Interviewer: The target is the peptidase C83 domain of glutathione gamma-glutamylcysteinyltransferase 3 from Lotus japonicus: MASAGLYRRVLPSPPAIDFASPEGKKIFVEALGQGTMEGFFKLVSYYQTQSEPAYCGLATLTVVLNALSIDPGRKWKGPWRWFDDSMLDCCEPLEKIKVQGITFGKVACLARCNGAHVEAFRSNESTVSDFRDRVISCCSSEDRHLIVSYHRSGLKQTGEGHFSPIGGYHAERDMVLILDVTRYKYPPHWVPLTLLWDAMNTIDRATGLQRGYMIISKLKR

The starting nanobody is: QVQLQESGGGLVQPGGSLRLSCAASGFTFSSYPMSWVRQAPGEGREWVSSIIASGSRTYYADSVKGRFTIARDNVKNTLYLLMDSLKSDDTAVYYCARGLGLRSTIAPSYWGQGTQVTVSS

The predicted pose of the binder on its target:
């Protein structure tokens, strides 16, 4: 019997390297030994599948907020206070996001609204060298996490605009670990940093502005 | 504007000790890993040591393990390299670099001007 829909997706490789492949595991061991996987453990502890096809930005932010131990101040289910991607509604109605997705600026708004500090950089406000340095900074820390906004076609992937947290960095290969929240579509994967930069250095037609990256941390107080 | 300024170099006899300092400004020092890189006359640059943003983990090249200690003071925005049991092979210009300072194909974006260390009898 044939089933409608898509059961599994083949990760385009190259340019990506599947995290679970033999080569992906070798890259992980090397990156861990270099001290550029420090944020991975908190991020993977809260790694989630986006609950709606358009919720990649919400799910990405949810992973990061929970990894930073930021208290949402309200219940999710039962007695549990926990960020879920369907709870991030303070900058745009969820029904609108479900249809249209969410823009870079609105993800930054949601982060600030939920008690985080945000350093946001559109690609025209940064350089690839600055991006690399900030990736290294975040991947060498548990206290700061980096979210990227990019166009999937730059990675030879299907789909359009996407958000992901960055889970690690490998210095000799200059590769970053994407913890893709569309877990039914693609596994976590390593990609060249410069290719990801090119995918970020694109115009989002919804705003007419460049995509970019942002660094999320706890507010000081 | 990112600025890194090394100091503390000089002439020292074999077996001697030096403490290098790097004053950092123009960025949030405590948010970045930092490195020492050295360059001997006529040689390429060689990674020496790195320290993560918090200071809790340090990394050393095999050639300096057990003799050199990297440290940072995130209140004073200063990076240090304590060098003990110096050898003539340690003679080089020592550079402070933001980031891991390890990569053969991609130079660190920000370097200091360097401080000369000379080990000779």

Designer: All structures and binding outcomes here are computed predictions, not measurements.

Interviewer: Numbering each chain sequentially, the first round gives the nanobody aspartate in place of Ser31 in CDR1, plus histidine in place of Leu100 and arginine in place of Tyr110 in CDR3. What happens?

Designer: The starting design has no reliable placement on the target, so the old contacts are unknown. The variant ranks lower, and it cannot be placed either.

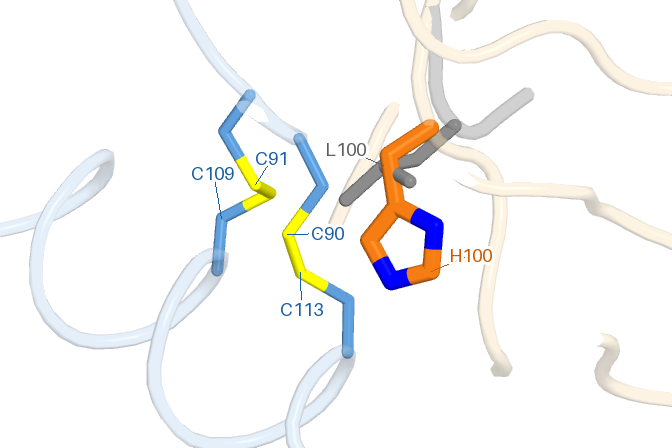
Histidine (new, orange) in place of Leu100 (old, gray), with target Cys90, Cys91, Cys109 and Cys113 (blue) and the old binder overlaid on the new pose. Each close-up shows one of several predicted models, with close polar atoms joined by dashes; the discussion ignores those that don't recur across predictions.

Interviewer: What about glycine in place of Pro33, threonine in place of Arg57 and lysine in place of Arg103, one in each CDR?

Designer: The calculation disfavors them and offers no dependable pose to explain why.

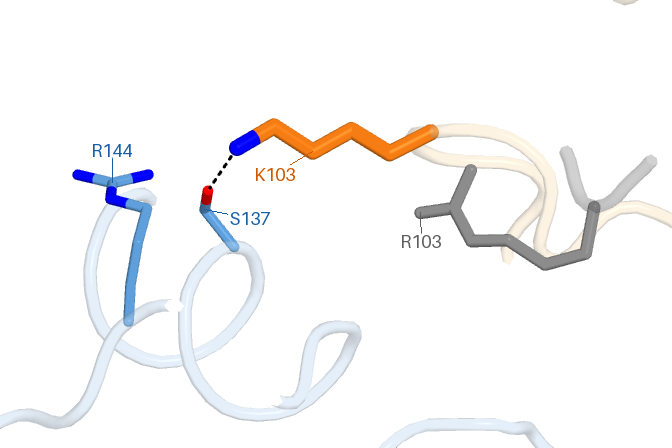
Lysine in place of Arg103, overlaid near target Ser137 and Arg144.

Interviewer: And serine in place of Arg57, with three CDR3 replacements: leucine in place of Gly101, lysine in place of Arg103 and aspartate in place of Thr105?

Designer: That is a predicted loss, with the binding site still unresolved.

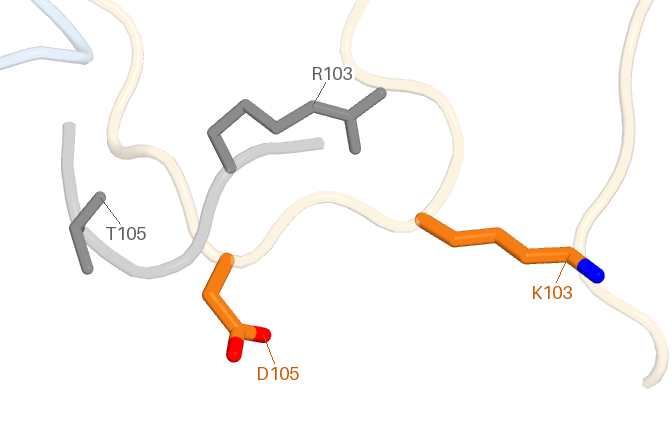
Lysine in place of Arg103 and aspartate in place of Thr105, overlaid, with no target residue close enough to draw.

Interviewer: Next come histidine in place of Ala53 and glutamine in place of Tyr59 in CDR2, with tryptophan in place of Arg103 and histidine in place of Tyr110.

Designer: This set ranks below the starting design, and its placement is too uncertain to interpret.

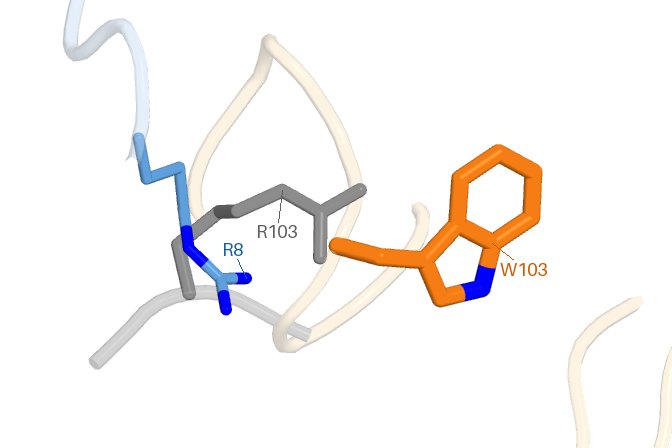
Tryptophan in place of Arg103, overlaid near target Arg8.

Interviewer: How does glutamate in place of Ile106 fare on its own?

Designer: Trading that hydrophobic CDR3 side chain for an acid is expected to reduce affinity, though no trustworthy contacts show why. The starting sequence remains the working design.

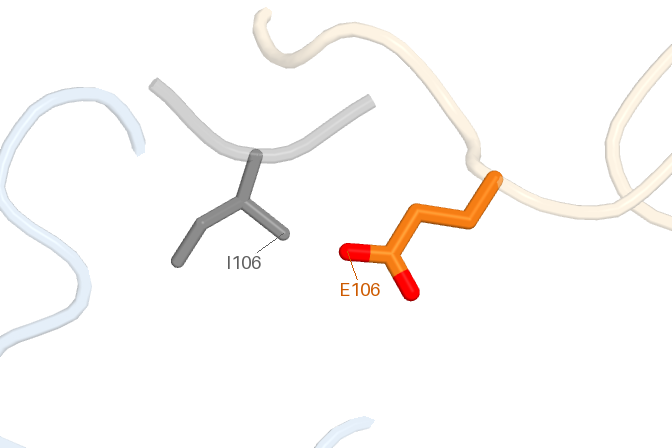
Glutamate in place of Ile106, overlaid, with no target residue close enough to draw.

Interviewer: What about asparagine in place of Ser31, leucine in place of Ile52 in CDR2 and threonine in place of Ser104 in CDR3?

Designer: They rank higher and become the working design, now with a credible pose. The binder's Asn31 hydrogen-bonds through its backbone to target Ser137 and rests against target Arg144. Leu52 lies against target Glu38, and Thr104 grazes target Glu172. Modest changes in shape may help the loops fit, but no single replacement can take the credit.

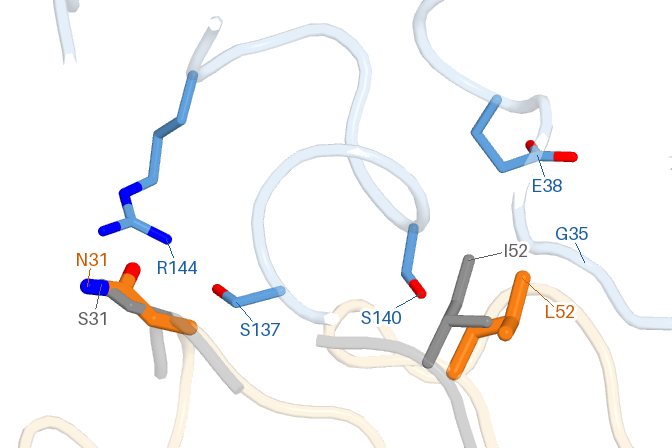
Leucine in place of Ile52 and asparagine in place of Ser31, with target Glu38, Ser137 and Arg144.

Interviewer: Now take phenylalanine in place of Leu100, which lightly brushes target Gln34 and Thr36.

Designer: The modelled interaction gets much weaker, and the pose becomes uncertain. A rigid aromatic ring may be too bulky beside that stretch of the target.

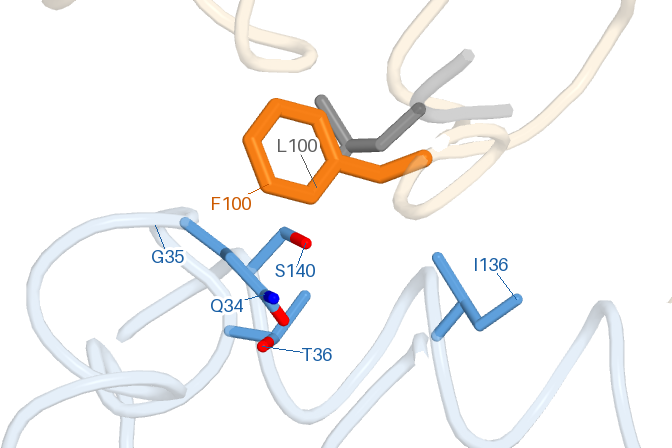
Phenylalanine in place of Leu100, with target Gln34, Gly35 and Thr36.

Interviewer: How about serine in place of Asn31, phenylalanine in place of Leu102 and serine in place of Thr104?

Designer: Asn31 meets target Ser137 and Arg144, Thr104 skims target Glu172, and Leu102 in CDR3 has no consistent partner. The predicted loss is large, and no reliable pose survives. Undoing two of the adopted replacements could be responsible, as could the new ring.

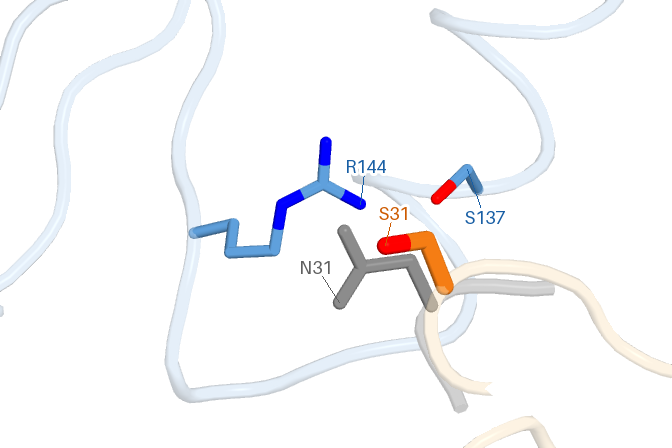
Serine in place of Asn31, with target Ser137 and Arg144.

Interviewer: And aspartate in place of Asn31, isoleucine in place of Leu52, lysine in place of Arg103 and leucine in place of Pro108?

Designer: Besides Asn31's contacts, this involves Leu52 against target Glu38 and Arg103 just reaching target Ala171. Pro108 in CDR3 makes no lasting contact. The calculation strongly disfavors the set and cannot place it. Disturbed fit at binder positions 31 and 52 is one possible cause.

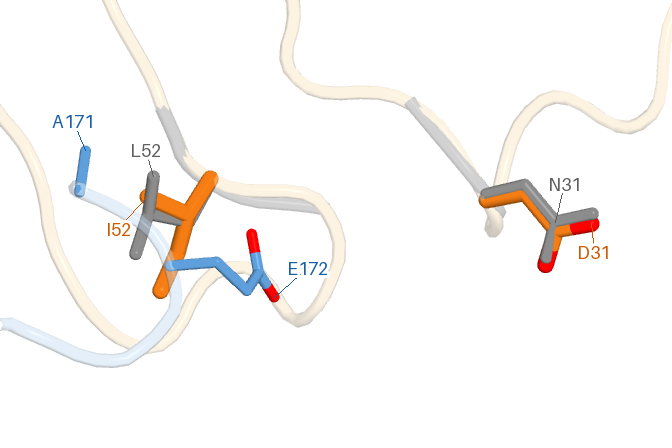
Isoleucine in place of Leu52 and aspartate in place of Asn31, overlaid near target Ala171 and Glu172.

Interviewer: The next round combines serine in place of Asn31, threonine in place of Arg57, lysine in place of Arg103 and serine in place of Thr104.

Designer: Arg57 forms a salt bridge with target Glu38, and the others sit as before. The variant ranks far lower, with no clear pose. Short, neutral threonine cannot keep that charge pair, which may add to the effect of the two reversions.

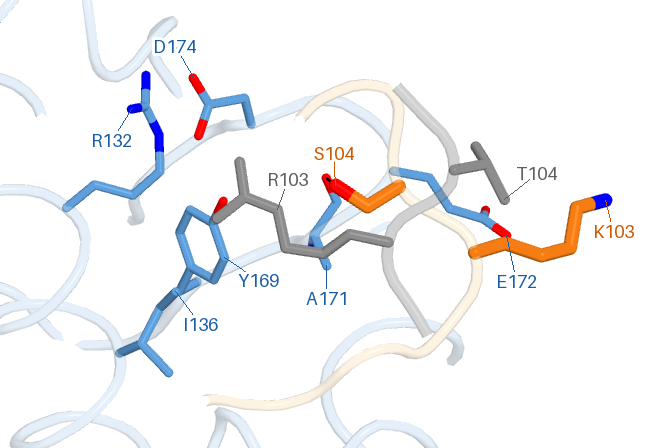
Lysine in place of Arg103 and serine in place of Thr104, with target Ala171, Glu172 and Asp174.

Interviewer: What of isoleucine in place of Pro33, histidine in place of Arg57, glutamine in place of Tyr59 and asparagine in place of Thr105?

Designer: In that order, the old residues meet the target's Ile136, Glu38, Gln34 and, faintly, Glu172. The set is expected to reduce affinity sharply, and its placement is unreliable. It probably disrupts packing and the salt bridge together.

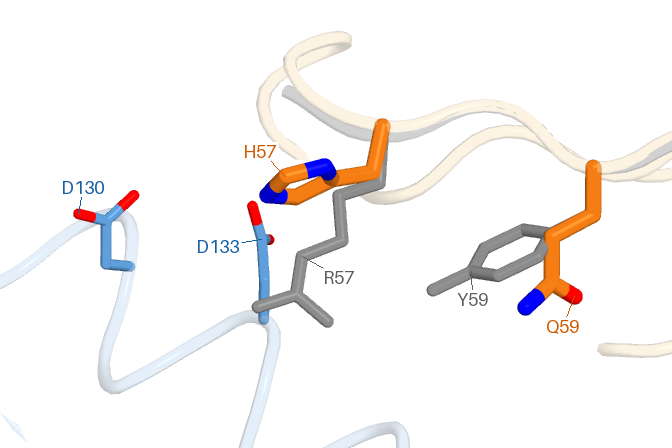
Histidine in place of Arg57 and glutamine in place of Tyr59, overlaid near target Asp130 and Asp133.

Interviewer: Within CDR3, consider isoleucine in place of Leu102, lysine in place of Arg103 and arginine in place of Ala107.

Designer: Of these, only Arg103 has even a slight contact, with target Ala171. The ranking is essentially unchanged, so the working design stays. Arg107 forms a salt bridge with target Asp174 and hydrogen-bonds to the target backbone at Ala171 and Glu172, while Ile102 meets target Gln34 and Ala171. However, Arg107 sits near the target's positive Arg132, and binder Ile106 loses its packing against Asp174, so gains and costs may cancel.

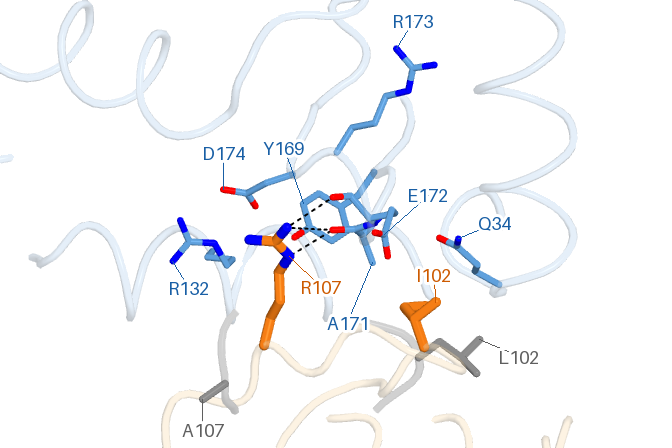
Arginine in place of Ala107 and isoleucine in place of Leu102, with target Gln34, Arg132, Ala171 and Asp174.

Interviewer: Suppose lysine in place of Arg103 and arginine in place of Ala107 come with leucine in place of Pro108 and lysine in place of Tyr110.

Designer: Tyr110 hydrogen-bonds to target Asp130, while the other three contribute little contact. This is a large predicted gain and becomes the working design. The pose shifts, bringing Lys103 against target Gln34 and Leu100 against target Gly35. Arg107 pairs with target Asp174 and hydrogen-bonds to the target's Tyr169 and Ala171 backbone, still near Arg132.

Neither Leu108 nor Lys110 holds a contact, so the contacts do not fully explain the difference from the previous round. One or both may change how CDR3 sits, perhaps by removing proline's backbone constraint.

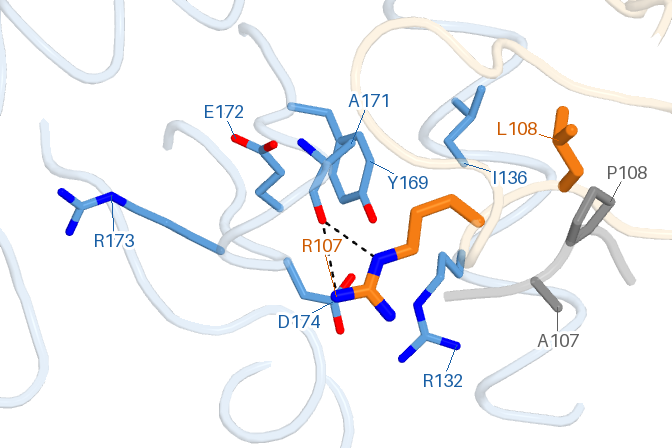
Arginine in place of Ala107 and leucine in place of Pro108, overlaid near target Arg132, Tyr169, Ala171 and Asp174.

Interviewer: What about valine in place of Asn31, isoleucine in place of Tyr59, glutamate in place of Leu100 and isoleucine in place of Leu102?

Designer: Asn31 still meets target Ser137 and Arg144, and the others lie along target Gly33 to Gly35, Tyr59 only loosely. The modelled interaction becomes far weaker, leaving no dependable pose. Putting a charge where Leu100 packs could be costly, though that replacement is not isolated.

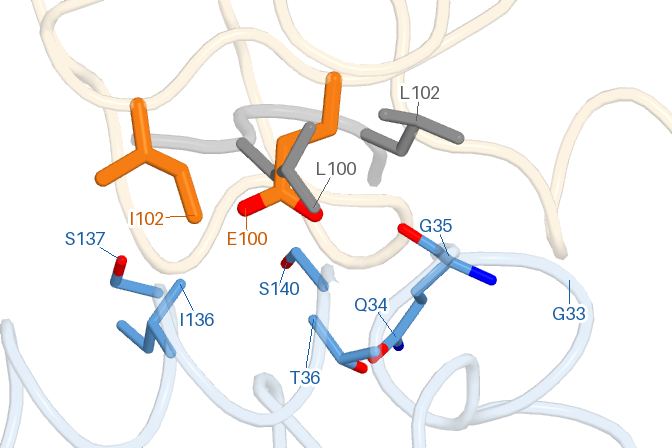
Glutamate in place of Leu100 and isoleucine in place of Leu102, with target Gly33, Gln34, Gly35 and Thr36.

Interviewer: And just isoleucine in place of Leu102, which rests against target Gln34?

Designer: It ranks slightly higher and is carried forward. Ile102 keeps the same partner, so branching nearer the backbone may simply fit a little better.

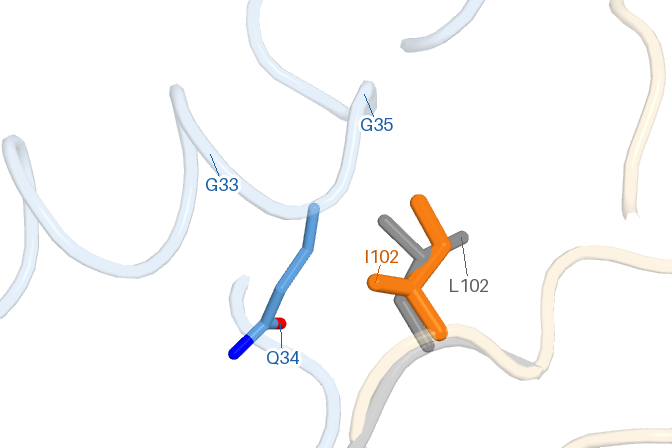
Isoleucine in place of Leu102, with target Gly33, Gln34 and Gly35.

Interviewer: How about arginine in place of Asn31, methionine in place of Ile102 and histidine in place of Ser109?

Designer: Ser109 in CDR3 hydrogen-bonds to target Asp133, and the others have the partners just described. The calculation strongly disfavors this set. His109 only brushes Asp133, binder Tyr32 loses its contact there, and Leu100 leaves target Gly35, though Met102 still meets target Gln34. Arg31 gains a salt bridge to target Glu119 but lies beside the target's positive Arg144. That repulsion and the lost contacts may outweigh the new bridge.

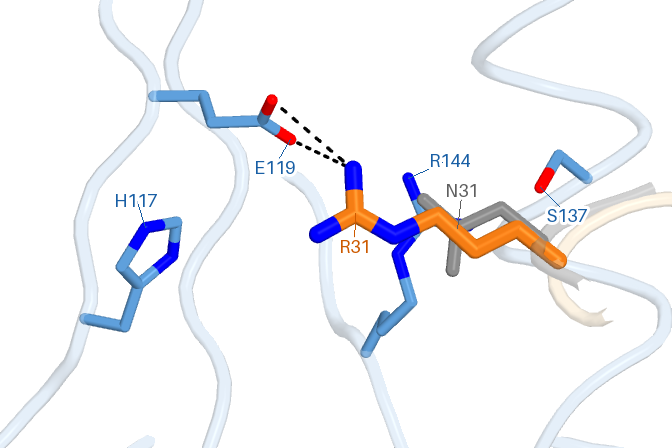
Arginine in place of Asn31, with target Glu119, Ser137 and Arg144.

Interviewer: Which design is best overall?

Designer: The working design, carrying Asn31, Leu52, Ile102, Lys103, Thr104, Arg107, Leu108 and Lys110. It ranks far above the start and has a confidently predicted interface: QVQLQESGGGLVQPGGSLRLSCAASGFTFSNYPMSWVRQAPGEGREWVSSILASGSRTYYADSVKGRFTIARDNVKNTLYLLMDSLKSDDTAVYYCARGLGIKTTIRLSKWGQGTQVTVSS

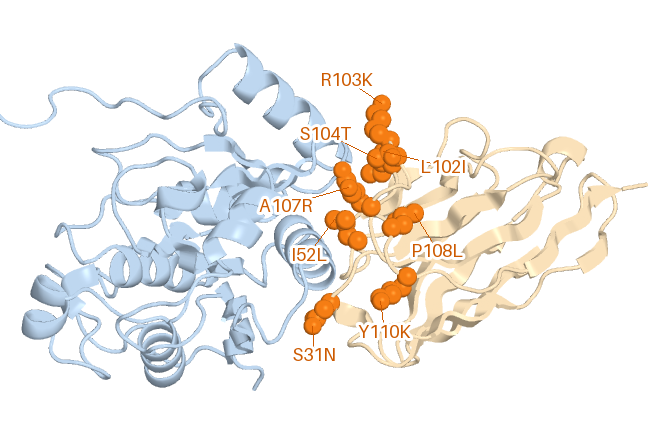
The whole final complex, with the target pale blue, the binder pale orange and side chains that differ from the start as orange spheres.

Interviewer: So what does this target want from a binder?

Designer: The predictions favor aliphatic side chains against the target's Gln34 and Gly35, supplied by Ile102 and Leu100. They favor partners for the target's acids: Leu52 and Arg57 at Glu38, Thr104 at Glu172, and Tyr32, a salt-bridging Arg98 and a small, hydrogen-bonding Ser109 at Asp133. Neutral, polar Asn31 suits target Ser137 and Arg144, although it is never varied alone. Arg107, beside target Ala171 and Asp174, brings a predicted gain only in the set with Lys103, Leu108 and Lys110.

The clearest thing to avoid is phenylalanine at binder position 100. The calculation also disfavors sets that put a charge at position 31 or 100, or remove Arg57 or Ser109. An added salt bridge does not guarantee a predicted gain, especially with a like charge nearby.